Designing a minibinder against a DUF2087 domain-containing protein

The target is a DUF2087 domain-containing protein from Lacticaseibacillus.

Target sequence: MTDLHDLLFDSSKHNTLTATQQALLAAFARGDSDAQIAAATAVTPSTVRHQRYTFRQKAAQAELYLAQYHAAFGEGAQRLALPLAAQSLGITNADYEKELKRDVDYTAAPTLAHWPRQEKRRVCLIARMVQGFEPDVHYSRLAVQAKLRRWSPDDATLTRYLIDYGFLARTPDGRDYWRIF

Starting binder: MSLLEELLRSMEEFVRRHPEARRAYEFYRAALLRAARRPRATPETLEAYAEQFFRVARINVRRHRRRQ

Co-folded model of the target and the binder:
Amino acid sequence: MTDLHDLLFDSSKHNTLTATQQALLAAFARGDSDAQIAAATAVTPSTVRHQRYTFRQKAAQAELYLAQYHAAFGEGAQRLALPLAAQSLGITNADYEKELKRDVDYTAAPTLAHWPRQEKRRVCLIARMVQGFEPDVHYSRLAVQAKLRRWSPDDATLTRYLIDYGFLARTPDGRDYWRIF
Amino acid sequence: MSLLEELLRSMEEFVRRHPEARRAYEFYRAALLRAARRPRATPETLEAYAEQFFRVARINVRRHRRRQ
Repeated sequence: MTDLHDLLFDSSKHNTLTATQQALLAAFARGDSDAQIAAATAVTPSTVRHQRYTFRQKAAQAELYLAQYHAAFGEGAQRLALPLAAQSLGITNADYEKELKRDVDYTAAPTLAHWPRQEKRRVCLIARMVQGFEPDVHYSRLAVQAKLRRWSPDDATLTRYLIDYGFLARTPDGRDYWRIF
Repeated sequence: MSLLEELLRSMEEFVRRHPEARRAYEFYRAALLRAARRPRATPETLEAYAEQFFRVARINVRRHRRRQ
């Protein structure tokens, strides 16, 4: 019940459920009959049955939309997840997109001294680097080094940034690294 | 109390004191729960998710204080 309540009454702007819809979904979850629900909401049982159908259609549409989105954007779907993780650090999607559009080849930089000094911009760059890692796949220290040396010979500093900003996790002994989102 | 329950409680206590870390909590809680369901989950890997939450959460706290 706690999980259902939290879902129905989520305070985010993405929760578009009306109070009526919240009440209907709660009643459906309790197992109330169509007649009980109709009486409680001052509608006919036929109206309640239609609302069950409508919710089922919305669920099917949402599943299809997510599949369409992932098929069209592949790595882009992961990029959107990265902006959400970066948002917990105070970075907007606009910040991330702006950094991706900059006409600068950071992979040719000989040291990190040529990289942006602004924390927000550096985090956007390392969020791009993490896309070179598969989610939930574990890498050795050498594998991480190889992936990061494309961006800078100072892969140790890049690894520290990826860890410190929460894009990679590692074992304390430094033998095992993985992307956590 | 299991390790998972201990980690989640610790993270939630932090968010109670620092509401600005709630979005990070929701993200890392979901990641931690997914990791815990894997057959190869170890205490070390679960602890790593909580540690990463605290790293990000401290950044949220620092940035919040700057806006004050």

Every structure and every change in binding described here is a computer prediction, not an experimental observation.

Variant 1. We begin with A24→D and A31→L in the binder's second helix, and get a poorer predicted binder than the starting design. The alanines only graze target S88 and I180, respectively, and the variant cannot be placed reliably on the target. Added charge or bulk may be unwelcome here, but we cannot separate the two.

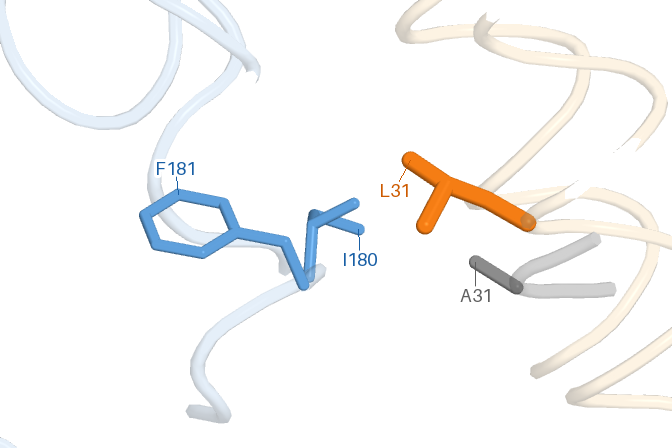
A31→L beside target I180 and F181, with the old side chain gray, the new one orange and target residues blue. Each close-up shows one of several predicted models, with close polar atoms joined by dashes; a bond that most other predictions lack is treated as absent in the text.

Variant 2. F27→I, in the same helix, gives a much better predicted binder and becomes the running best. The phenylalanine rests against target A85 and F181; isoleucine keeps F181 and trades A85 for Q87 and S88. Binder A31 now reaches F181 too, suggesting that the smaller, branched side chain lets the helix settle more snugly.

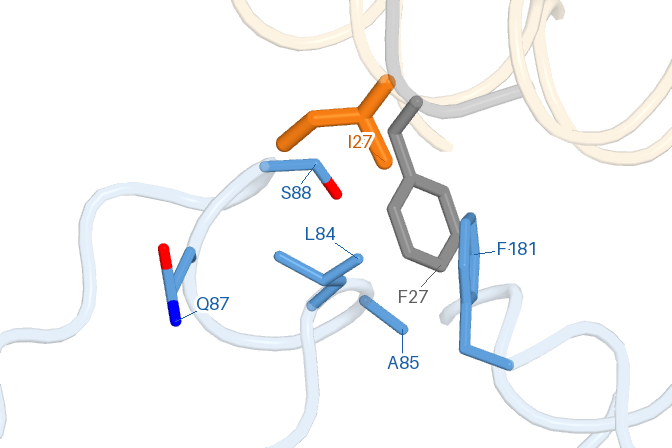
F27→I among target A85, Q87, S88 and F181.

Variant 3. With A31→I and I59→V, the design is a much poorer predicted binder than the running best. Binder A31 sits against target F181, while I59, in the third helix, lies against target L89 and Y165. No trustworthy pose emerges, so crowding at 31 and lost hydrophobic packing at 59 both remain possible causes.

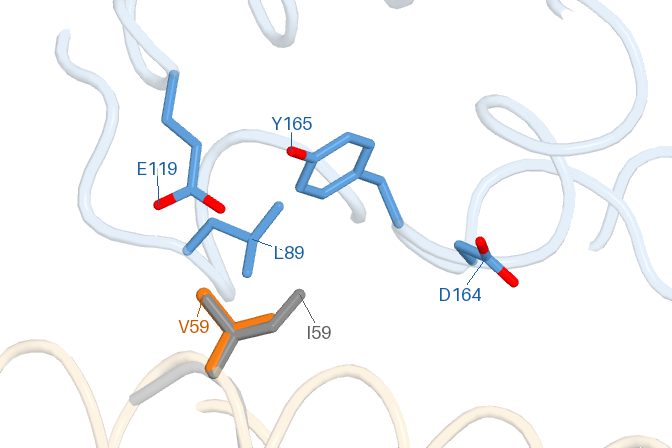
I59→V near target L89 and Y165, with the variant laid onto the earlier design's pose.

Variant 4. Next come I27→H and Y28→W, which make a much poorer predicted binder. Both original residues contact target F181, and the tyrosine also touches I180 and hydrogen-bonds to the G166 backbone. The new complex is too uncertain to read, but histidine adds polarity to a greasy patch, and tryptophan is bulkier and lacks the hydroxyl.

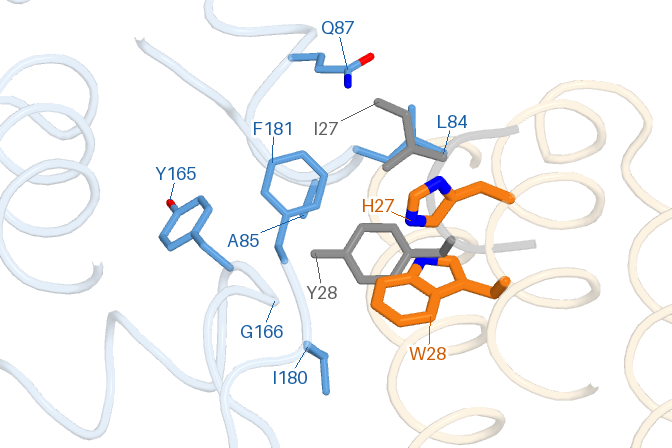
Y28→W and I27→H near target Q87, G166, I180 and F181.

Variant 5. Pairing T45→V with Y49→H in the third helix yields a better predicted binder, and both mutations enter the running best. Valine leans on target W178, as threonine does. Histidine preserves the tyrosine's hydrogen bond to W178 and its packing against W178 and I180, while binder Y28 gains packing against target G166. A more hydrophobic 45 or a more compact 49 could be helping; neither is tested alone.

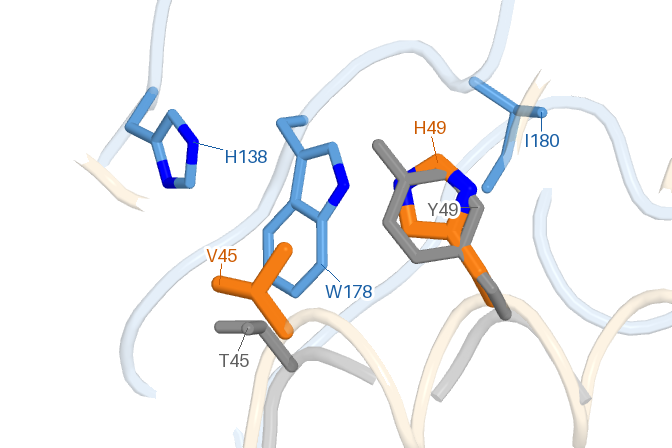
Y49→H and T45→V beside target H138, W178 and I180.

Variant 6. H49→I alone makes a much poorer predicted binder, with no dependable pose. Histidine here, like tyrosine, both packs against target W178 and hydrogen-bonds to it. Isoleucine has neither a ring nor a polar group, so we infer that hydrophobicity alone is not enough.

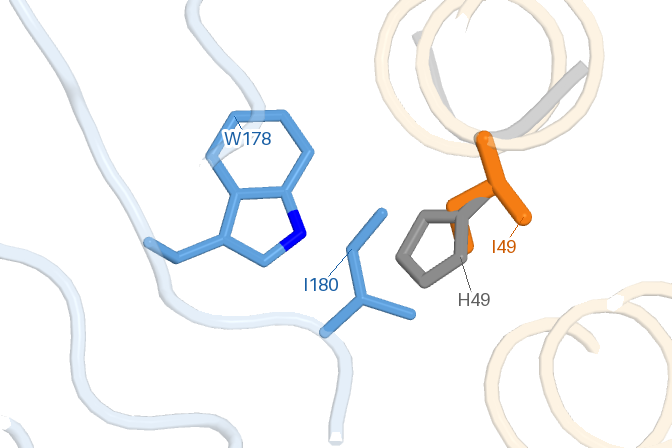
H49→I next to target W178 and I180.

Variant 7. A much poorer predicted binder comes from Y28→H with A31→F. The tyrosine nestles among target S88, G166, I180 and F181, whereas histidine only brushes the site and loses the backbone hydrogen bond. Phenylalanine at 31 still meets F181, just as alanine does. The shorter reach at 28 is a plausible cause, though bulk at 31 may contribute.

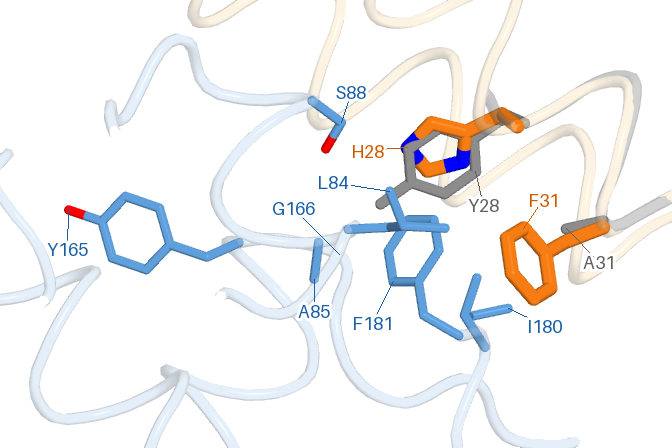
Y28→H and A31→F near target S88, G166, I180 and F181.

Variant 8. I27→H returns with Q52→F, and the result is a much poorer predicted binder, lacking a reliable pose. Binder I27 now lies among target L84, Q87, S88 and F181. Q52, in the third helix, hydrogen-bonds to the backbone of target I163 and L168, which phenylalanine's ring cannot do. Histidine at 27 is shared with variant 4, making it a suspect, but it is never isolated.

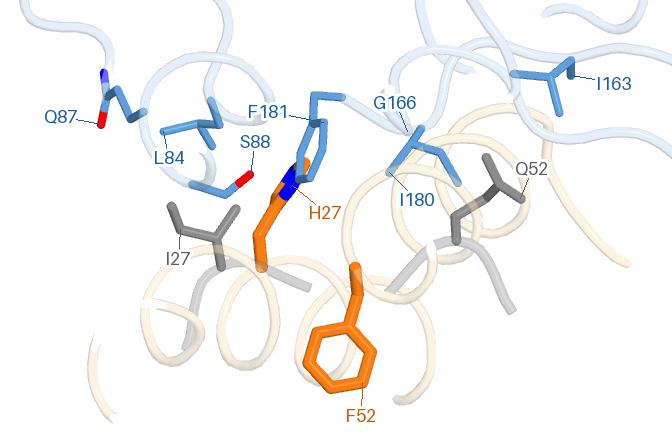
Q52→F and I27→H near target Q87, I163, G166 and F181, with the variant laid onto the earlier design's pose.

Variant 9. R38→G with V61→A is neither a better nor a poorer predicted binder, so the running best stands. Glycine removes the salt bridge from this binder loop to target D136, and neither residue at 61 makes lasting target contact. The bridge appears dispensable, perhaps because water competes for exposed charges.

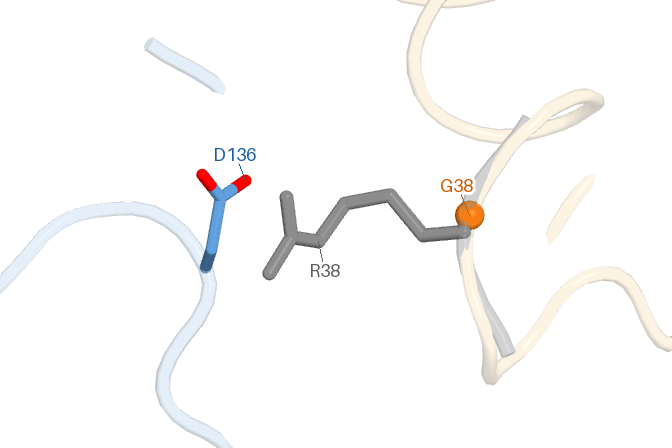
R38→G opposite target D136.

Variant 10. Combining R38→S and Q52→A gives a comparable predicted binder, which we do not carry forward. The bridge to target D136 goes again, and alanine gives up the glutamine's backbone hydrogen bonds, only skimming target G166 and I180. Binder R55 also loses its salt bridge to target D164. The contacts do not explain this tolerance, but those interactions seem less essential than they look.

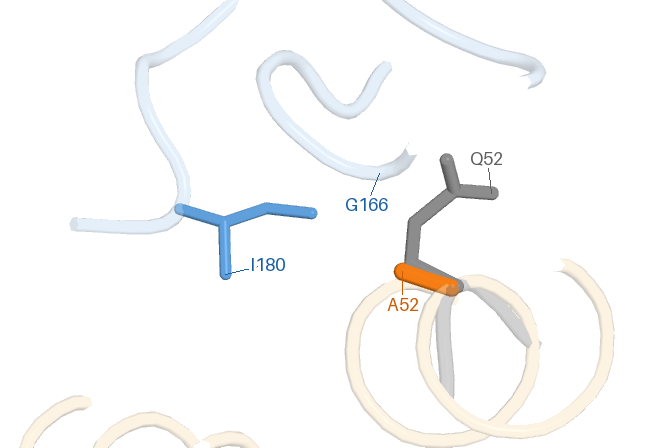
Q52→A near target G166 and I180, with the old binder laid onto the new pose.

Variant 11. Q52→I together with R63→M is a much poorer predicted binder. Isoleucine still packs against target G166, A169 and I180, but without the hydrogen bonds. Methionine, further along the third helix, loses the arginine's salt bridge to target E119 and hydrogen bond to the L89 backbone. Binder H49 also loses its bond to target W178. Since alanine is tolerated at 52, suspicion falls on the missing arginine or on isoleucine's branched bulk.

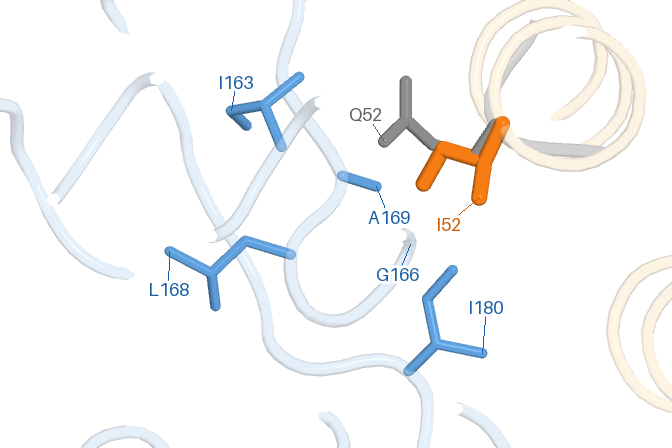
Q52→I among target I163, G166, L168, A169 and I180.

Variant 12. With R38→S and N60→L we have a roughly equivalent predicted binder, and keep the running best. Serine again leaves target D136 behind. At 60, in the third helix, a hydrogen bond to the backbone of target S88 gives way to leucine packing against L89, and the one may compensate for the other.

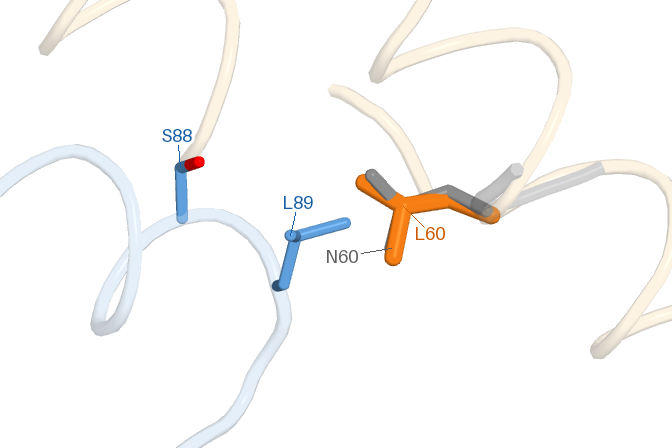
N60→L beside target S88 and L89.

Variant 13. Y28→F and R55→M produce a much poorer predicted binder. Phenylalanine keeps target I180 and F181, but loses S88 and, lacking a hydroxyl, the bond to G166. Methionine at 55 still touches target D164 but loses the salt bridge and the contact with I163. That bridge also vanishes in variant 10 without evident cost, which points toward the hydroxyl without proving it.

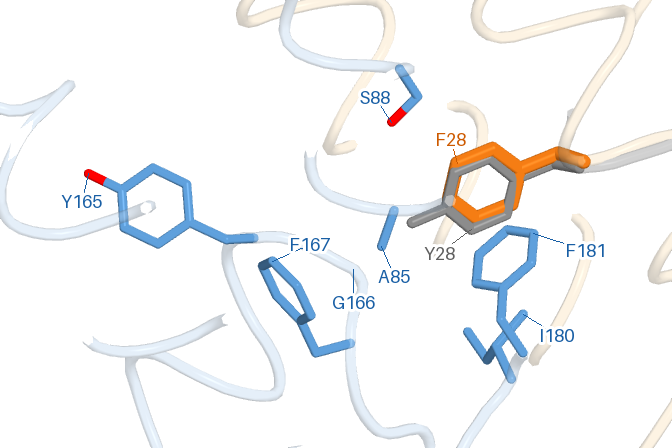
Y28→F among target S88, G166, I180 and F181.

Variant 14. R34→V plus R63→N makes a much poorer predicted binder. R34, in the second helix, only grazes target I180 and F181, and valine makes no lasting contact. The short, neutral asparagine hardly reaches target E119 and loses the bond to L89. Alongside variant 11, this suggests that 63 needs length and positive charge.

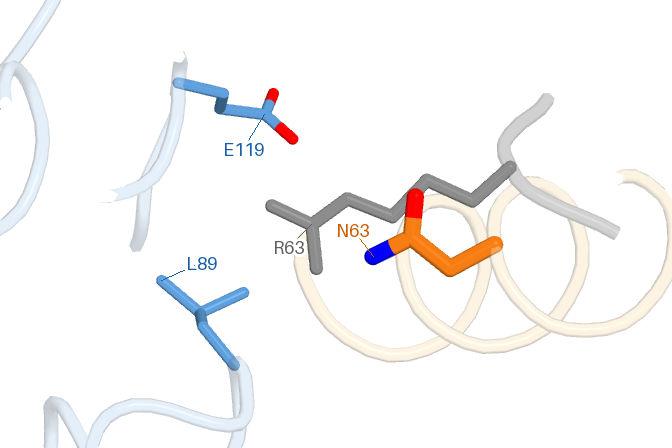
R63→N near target L89 and E119.

Variant 15. R23→F, in the second helix, leaves us with a similar predicted binder and is not kept. A hydrogen bond to target Q87 becomes ring packing against Q87 and S88, while binder I27 loses touch with both. The phenylalanine seems to take over packing rather than add to it.

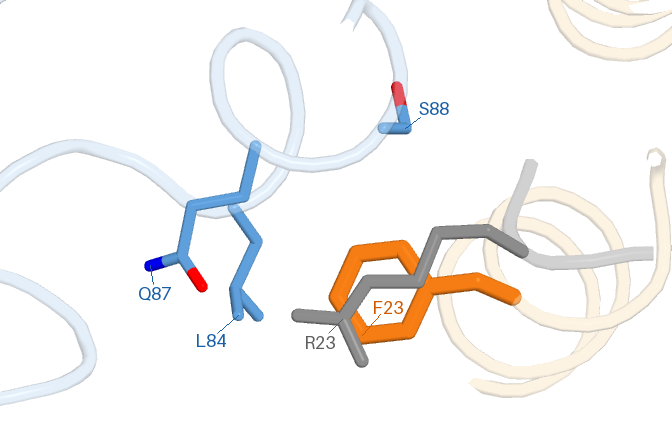
R23→F beside target L84, Q87 and S88.

Variant 16. A24→T with V56→R is a much poorer predicted binder. Threonine, like alanine, only skims target S88. Valine in the third helix fits against target S88 and L89; arginine keeps L89 and adds a hydrogen bond to the D164 backbone. However, binder Y28 and Q52 both lose packing against target G166, so the long side chain may be disturbing its neighbors' fit.

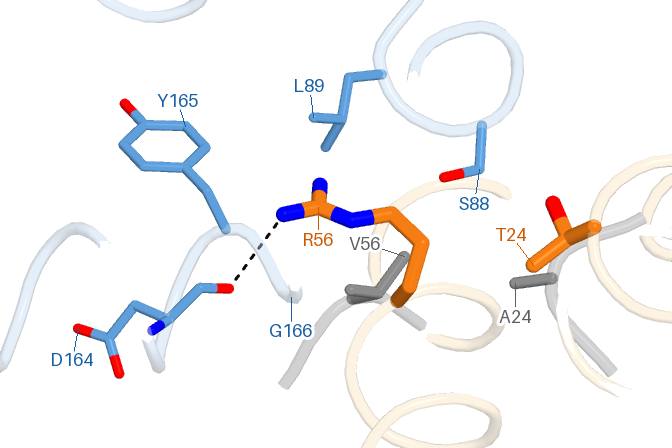
V56→R and A24→T near target S88, L89, D164 and G166.

The overall best is variant 5, carrying F27→I, T45→V and Y49→H. It is a much better predicted binder than the starting design, and its interface is modelled with confidence.

Final binder: MSLLEELLRSMEEFVRRHPEARRAYEIYRAALLRAARRPRATPEVLEAHAEQFFRVARINVRRHRRRQ

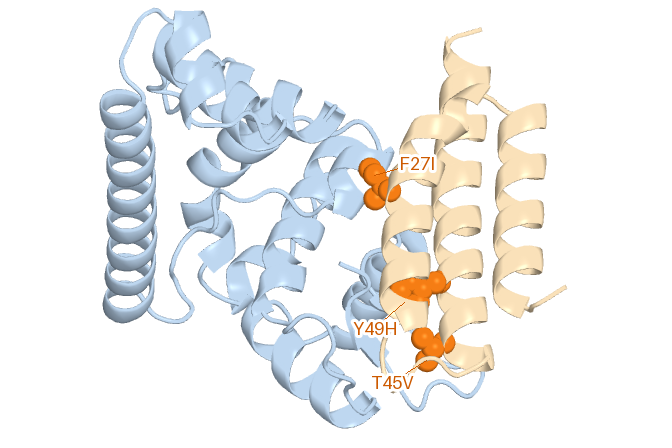
The whole final complex, with the target pale blue, the binder pale orange and side chains that differ from the start as orange spheres.

So what does this target want? The predictions favor a close fit around target F181, I180 and W178. The clearest preferences on the binder are isoleucine at 27, against F181, and a ring that can hydrogen-bond to W178 at 49, with histidine there and valine at 45 the preferred pair. Combined mutations more tentatively support tyrosine at 28 to reach the G166 backbone, arginine at 63 for E119, and the hydrophobic V56 and I59 against L89.

The predictions leave more freedom at binder positions 23, 38, 60 and 61, and tolerate either glutamine or alanine at 52. They argue against isoleucine at 49 and, less certainly, against histidine at 27, larger residues at 24, 31 and 56, and bulky hydrophobic side chains at 52.